The target is an acyl-CoA thioesterase from Chloroflexota.

Target sequence: MYSHESLIRVRYAETDAMGVVHHSSYIVWFELARTDWLEARGYSYAEFEATGYYLVVTEIGARYLRPARYGHDVIVRATLTEPRSRGLRYDYEVRHGGTQEVLITGFSRHILTDHQGNIRKFPAYMWETLQGPKET

Starting nanobody, numbered sequentially along the chain: QVQLVESGGGLVQAGGSLRLSCAASGSIFSDGMMGWYRQAPGKERELVAAINSSGGSTYYADSVKGRFTISRDNAKNTVYLQMNSLKPEDTAVYYCAARIDASRSAYWGQGTQVTVSS

Predicted complex (target, then binder):
Amino acid sequence: MYSHESLIRVRYAETDAMGVVHHSSYIVWFELARTDWLEARGYSYAEFEATGYYLVVTEIGARYLRPARYGHDVIVRATLTEPRSRGLRYDYEVRHGGTQEVLITGFSRHILTDHQGNIRKFPAYMWETLQGPKET
Amino acid sequence: QVQLVESGGGLVQAGGSLRLSCAASGSIFSDGMMGWYRQAPGKERELVAAINSSGGSTYYADSVKGRFTISRDNAKNTVYLQMNSLKPEDTAVYYCAARIDASRSAYWGQGTQVTVSS
């Protein structure tokens, strides 16, 4: 499966009183990474949603191995692992940008809905993006 | 408005060298992590090298370690990619990218073509 790696600097606002990135901030980074993943393939969530669809999170999880801290730069890798006609899964890896140590791993599962909440098949143009770059 | 402008691409024979430049506008250069990505035809865009705001920490993809060097000149607001010992498989459009933090979208240049002939 194809992946994308996003560059992120840790903000002070993302940290708790101990200077450690709050556990919920990683969920936001996962969203950023899958947004970047889609944009690297020529699509945006905003454009996609304007055509009549939502990609709805049904499950999300994280394993916290080591904390990120204020002052760190991190690389977040999003990998599409389970593309299906009506849903998909991303796997995530957050690593320290300097040492390459893995800090957090995670995943998210999604279904495709229309604006009325009905589950839909991915449209052809989006399905092709999920299967990887087109052959030239 | 933040802008990233790449230059230095071109045609080069295998074993040759090129130096890519990315000129950045405004404060993004001093604050953000910056990187070079590449995309070959029919391939996904991949991160090739990254450098932190101070220049003290760098990352390289395994495919380019020992051949490529990322650096930055904060006085010129420019990030460089020195590409040595070029191979035909290094042929791609190379993009400069920057991100200040997770609250903002990444900034991308328009890309510069590198073609390595055998």

All structures here are computed, and the binding outcomes are predictions drawn from them rather than measurements.

## Candidate 1

The p.Met34Leu + p.Tyr59Lys + p.Arg99Pro change is predicted to hurt binding severely. No reliable complex emerges, and the starting design remains the incumbent. In that design, CDR3 Arg99 forms a salt bridge with target Asp36, hydrogen-bonds to the Leu7 backbone and lies against Leu7, Ile8 and Leu32. Proline offers neither the charge nor a hydrogen-bond donor. CDR2 Tyr59 rests on target Ile75 and Gln100, while CDR1 Met34 only grazes Leu7.

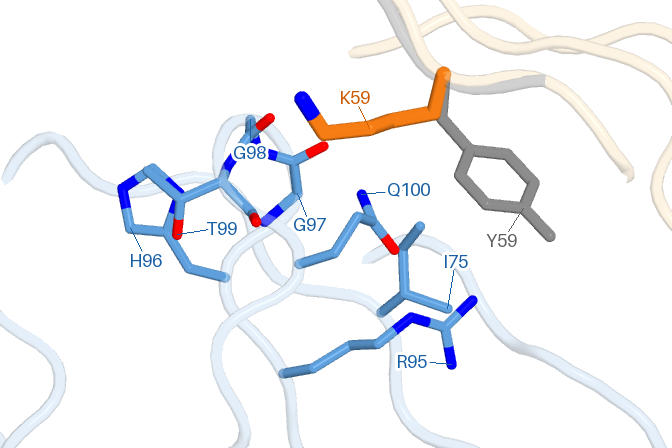
p.Tyr59Lys overlaid on the earlier pose near target Ile75 and Gln100, with the old side chain gray, the new one orange and target residues blue. In every panel, a dashed line is a polar contact in that particular model; only those that persist from model to model count as bonds in the text.

## Candidate 2

The p.Ser57Gly + p.Tyr59Asp + p.Ile100Thr + p.Asp101Tyr variant is expected to bind far more weakly than the incumbent. Its placement is unresolved. The changes remove Tyr59's ring and the aspartate lying against target Arg11; binder Ser57 and Ile100 had only marginal contacts. No single change can be blamed.

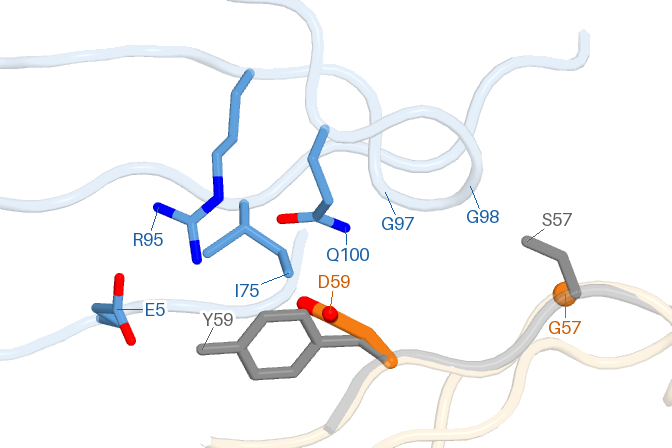
p.Tyr59Asp and p.Ser57Gly overlaid on the earlier pose near target Ile75, Gly98 and Gln100.

## Candidate 3

After p.Tyr59Trp, the binder shows a large predicted loss in affinity. This change alone leaves it without a dependable pose. Tryptophan is bulkier and lacks tyrosine's hydroxyl, so aromatic character by itself appears insufficient beside target Ile75 and Gln100.

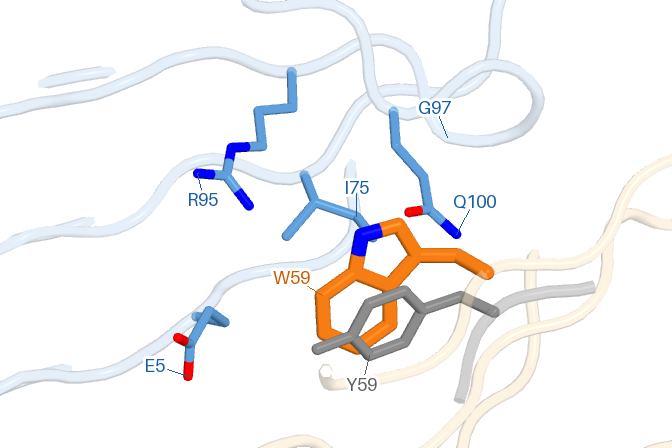
p.Tyr59Trp with target Ile75, Arg95 and Gln100.

## Candidate 4

The p.Met33Val + p.Gly35Val change sharply weakens predicted binding. The model cannot settle on a complex. In CDR1, Met33 reaches target Leu7, Asp73 and Ile75, and Gly35 sits just beside Leu7. Branched valine may be too short for the first position, too bulky for the second, or both.

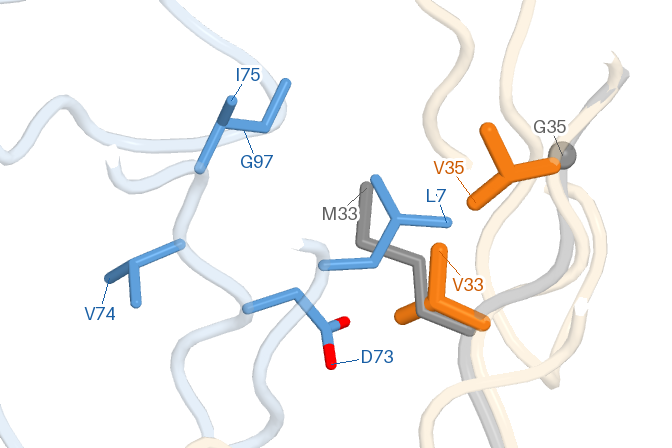
p.Met33Val and p.Gly35Val overlaid on the earlier pose near target Leu7, Asp73 and Ile75.

## Candidate 5

The p.Asp31Gln + p.Gly35Phe + p.Ser103Phe variant will presumably bind much more weakly, according to the model. No credible pose results. Binder Asp31 had a backbone hydrogen bond to target Arg9, and Ser103 lay against Arg11. Large rings replacing the small Gly35 and Ser103 could crowd the interface.

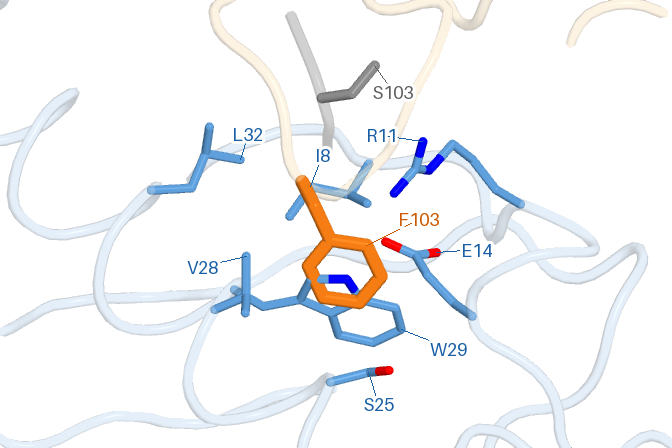
p.Ser103Phe overlaid on the earlier pose near target Arg11, Glu14 and Trp29.

## Candidate 6

After p.Ile100Gln, the binder shows a predicted gain in affinity and becomes the incumbent. Both side chains at this CDR3 position merely brush target Arg9, and binder Met33 loses its contact with Ile75. The contacts do not explain the gain.

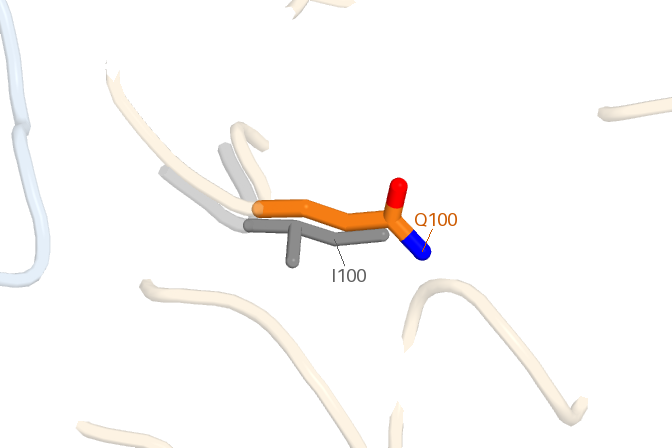
p.Ile100Gln, with no target residue close enough to draw.

## Candidate 7

The p.Met33Leu change is predicted to hurt binding, and is dropped. Methionine lies against target Leu7 and Asp73; leucine keeps Leu7 and picks up Ile8 and Arg9, but loses Asp73. Together with the valine variant, this suggests that a long, flexible chain suits the position better than a branched one.

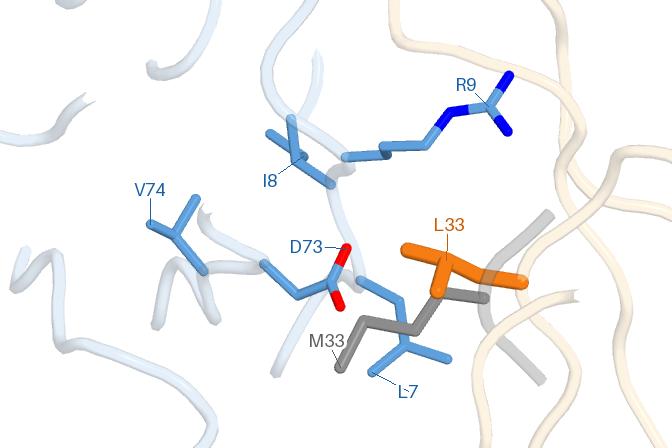
p.Met33Leu with target Leu7, Ile8, Arg9 and Asp73.

## Candidate 8

The p.Tyr59Trp + p.Ala102Leu variant is expected to bind more weakly than the incumbent. This time Trp59 has a pose, retaining target Ile75 and Gln100 and adding a hydrogen bond to the latter. Leu102 in CDR3 only skims target Glu14 and Leu32, while binder Arg99 loses Ile8 and Asp101 loses Arg11. The new bond apparently does not offset these losses.

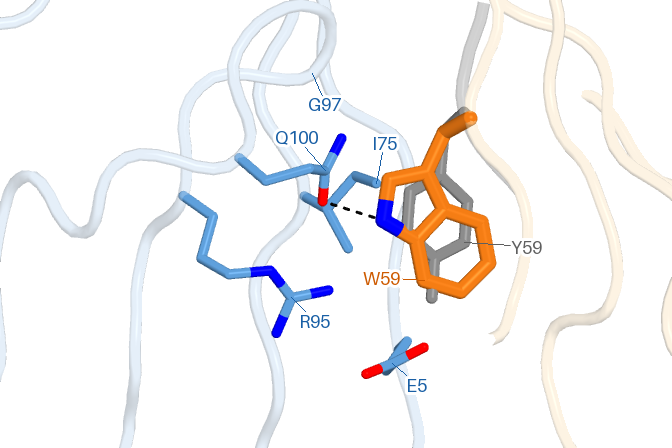
p.Tyr59Trp with target Ile75, Gly97 and Gln100.

## Candidate 9

After p.Arg99Ile + p.Ser103Glu, predicted affinity falls steeply. No trustworthy complex forms. Isoleucine is hydrophobic enough for target Leu7, Ile8 and Leu32, but cannot reproduce arginine's salt bridge with Asp36. Glu103 also replaces a serine touching target Arg11, so the cause is not isolated.

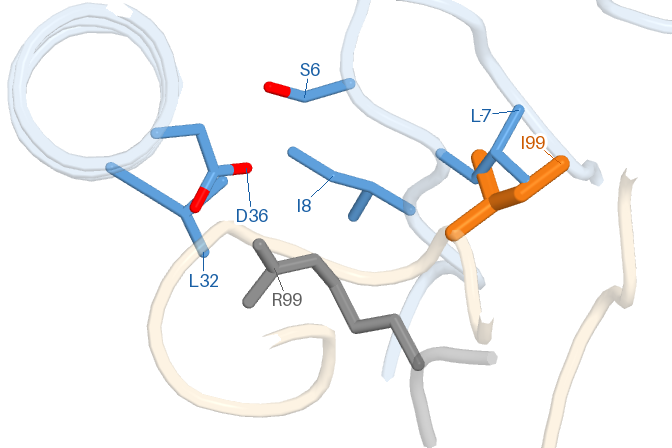
p.Arg99Ile overlaid on the earlier pose near target Leu7, Ile8, Leu32 and Asp36.

## Candidate 10

The p.Asn52Ser + p.Ala102Lys change helps predicted binding, and both substitutions join the incumbent. CDR2 position 52 gives up its hydrogen bond to target Asp73. Lys102 makes a backbone hydrogen bond to target Arg11, where alanine had only glancing contacts.

Binder Asp101 leaves Arg11, and Arg104 now lies against it, despite their like charges, and hydrogen-bonds to the target Arg9 backbone. This CDR3 rearrangement may explain the gain.

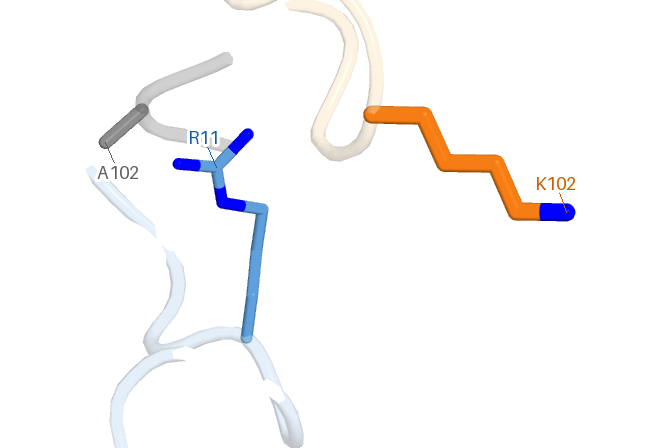
p.Ala102Lys beside target Arg11, with the old binder overlaid on the new pose.

## Candidate 11

The p.Ser54Asp + p.Gly56Ser + p.Ser103Asp + p.Ala106Leu variant is expected to bind more strongly, and becomes the incumbent. None of the four old residues had a steady target contact. Now CDR2 Asp54 approaches target Arg9, a complementary charge, and CDR3 Leu106 brushes Asp36 and Glu39. Ser56 and Asp103 make no lasting contact. Binder Met33 gains target Ile8, while Ser53 loses a hydrogen bond to Arg9. These small shifts do not single out a cause.

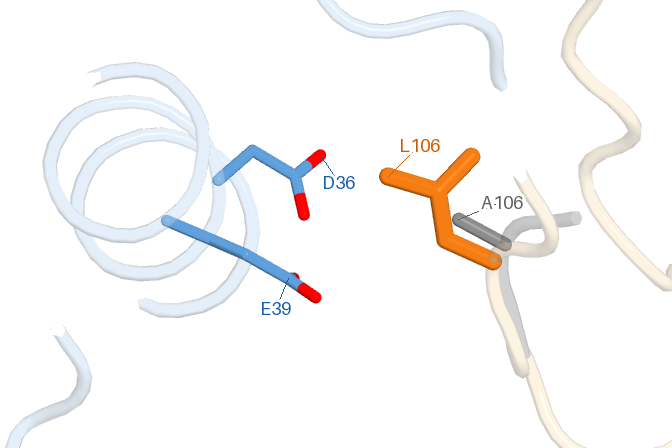
p.Ala106Leu with target Asp36 and Glu39.

## Candidate 12

After p.Gly35Lys + p.Ser53Val + p.Tyr59Leu + p.Arg99Leu, the binder shows a large computed loss in affinity. Its pose is undetermined. Leucines remove both Tyr59's ring and Arg99's charge, while lysine puts a long, charged chain near hydrophobic target Leu7. Any of these could be costly; binder Ser53 had only grazed Arg9.

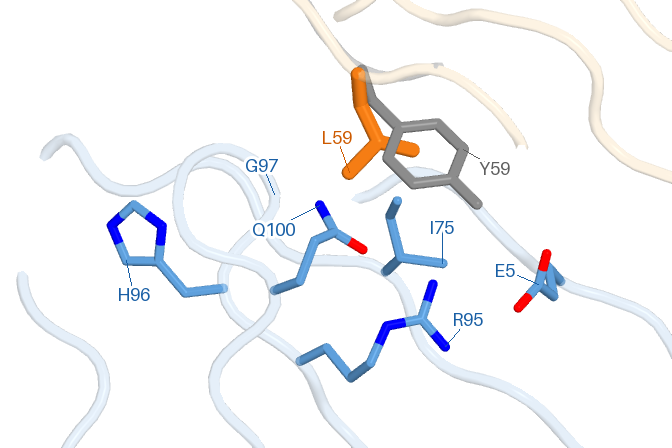
p.Tyr59Leu overlaid on the earlier pose near target Ile75 and Gln100.

## Candidate 13

The p.Met33Leu + p.Ser52Ala + p.Ser53Gly + p.Arg99His change is predicted to hurt binding badly. No convincing arrangement is found. Leu33 was already unfavorable alone, and histidine, short and mostly neutral, is a poor substitute for the arginine paired with target Asp36. The two serines had only light contacts around target Arg9.

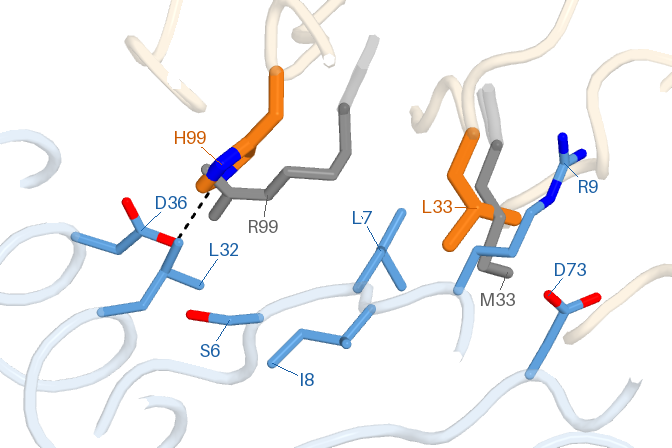
p.Met33Leu and p.Arg99His with target Leu7, Ile8, Asp36 and Asp73.

## Candidate 14

The p.Gly32Phe + p.Ser57Gly + p.Gln100Asn variant is expected to bind more strongly, and takes over as the incumbent. None of the new residues steadily touches the target, and Ser57's faint contact with target Asp73 disappears. Elsewhere, framework Glu44 settles against target Ser3 and Arg99 regains Ile8, while framework Leu47 leaves Leu7 and Ile75. The benefit is probably indirect, perhaps through loop shape.

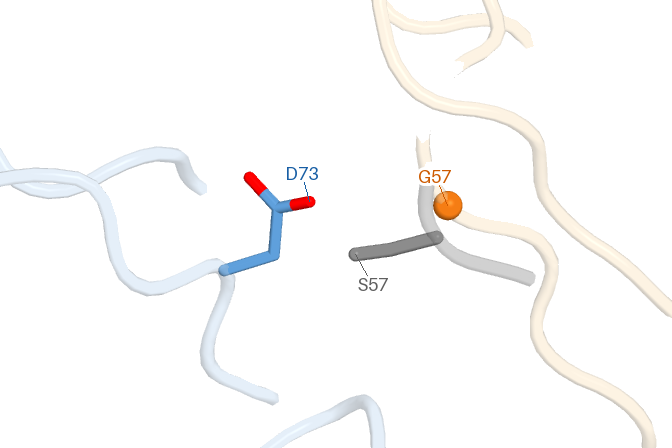
p.Ser57Gly with target Asp73.

## Candidate 15

After p.Asp54Thr + p.Tyr59Val + p.Arg104Ser + p.Leu106Phe, predicted affinity drops far below the incumbent's. A pose survives, but much of its support is gone. Thr54 loses the salt bridge that Asp54 now makes with target Arg9. Tyr59 had covered target Leu7, Asp73, Gly97 and Gly98 and hydrogen-bonded to Asp73; valine keeps only Gly97.

Ser104 gives up arginine's salt bridge with target Glu14, its hydrogen bond to the Arg9 backbone and its packing against Ile8 and Leu32. Phe106 only skims target Asp36, on which leucine rested. Framework Trp108 gains target Ala40, apparently too little to compensate.

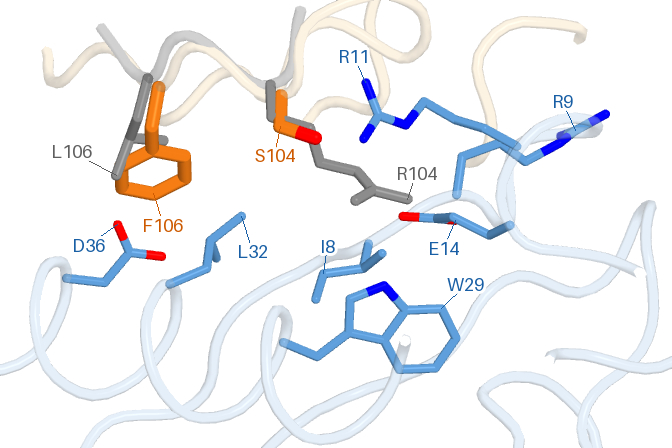
p.Arg104Ser and p.Leu106Phe with target Arg9, Glu14, Leu32 and Asp36.

## Candidate 16

The p.Asp54Tyr + p.Arg99Glu change greatly weakens modelled binding, and is dropped. The complex cannot be placed reliably. The substitutions remove the partners of target Arg9 and Asp36, and Glu99 would put a negative charge beside Asp36, probably repelling it.

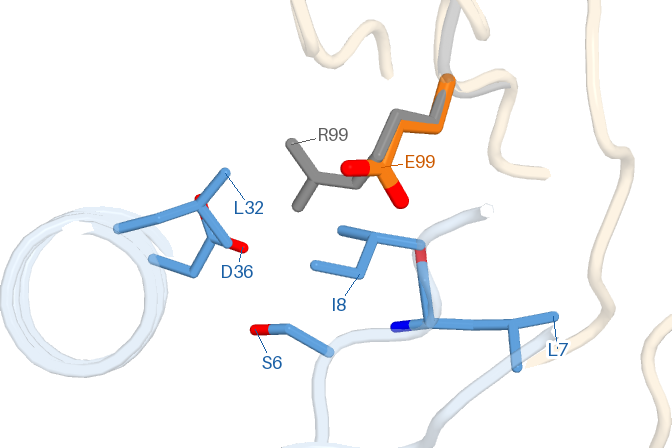
p.Arg99Glu overlaid on the earlier pose near target Ile8, Leu32 and Asp36.

## Overall best design

Candidate 14 is the best design, predicted to bind far better than the start. It carries p.Gly32Phe + p.Asn52Ser + p.Ser54Asp + p.Gly56Ser + p.Ser57Gly + p.Ile100Asn + p.Ala102Lys + p.Ser103Asp + p.Ala106Leu.

Final sequence: QVQLVESGGGLVQAGGSLRLSCAASGSIFSDFMMGWYRQAPGKERELVAAISSDGSGTYYADSVKGRFTISRDNAKNTVYLQMNSLKPEDTAVYYCAARNDKDRSLYWGQGTQVTVSS

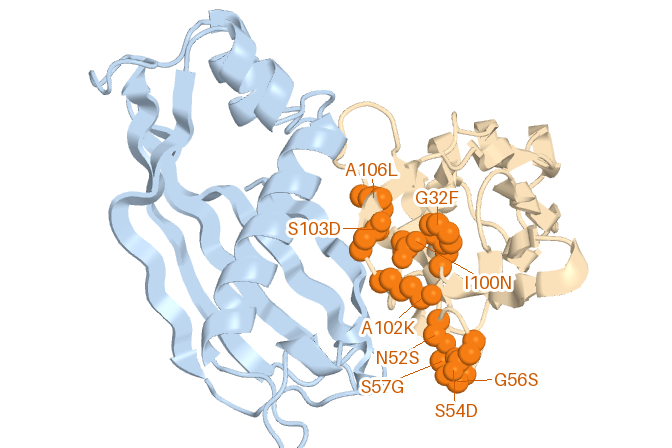
The final complex, with the target pale blue, the binder pale orange and side chains that differ from the start as orange spheres.

## What the target wants

The predictions favor a binder that follows the target strand from Tyr2 to Arg9. Framework Glu44 and Tyr37 hydrogen-bond to its backbone at Ser3 and Glu5, and Tyr37 and Trp108 cover His4. These framework positions were never varied.

Arginine is favored at binder positions 99 and 104. Each lays its long chain on target Ile8 and Leu32, hydrogen-bonds to the strand's backbone and pairs with an acid, Asp36 and Glu14 respectively. Binder Asp54 supplies the opposite charge for target Arg9. Every candidate removing one of these residues fares far worse, though always with other changes present.

Single changes support keeping flexible Met33 over leucine and Tyr59 over tryptophan; both lie against target Leu7 and Asp73 in the final model. The predictions also argue against branched residues at 33, any tested replacement of Tyr59 and, less directly, added bulk at Gly35. Gains come instead from loop positions with light or no target contact, such as 100, while the main contacts stay in place.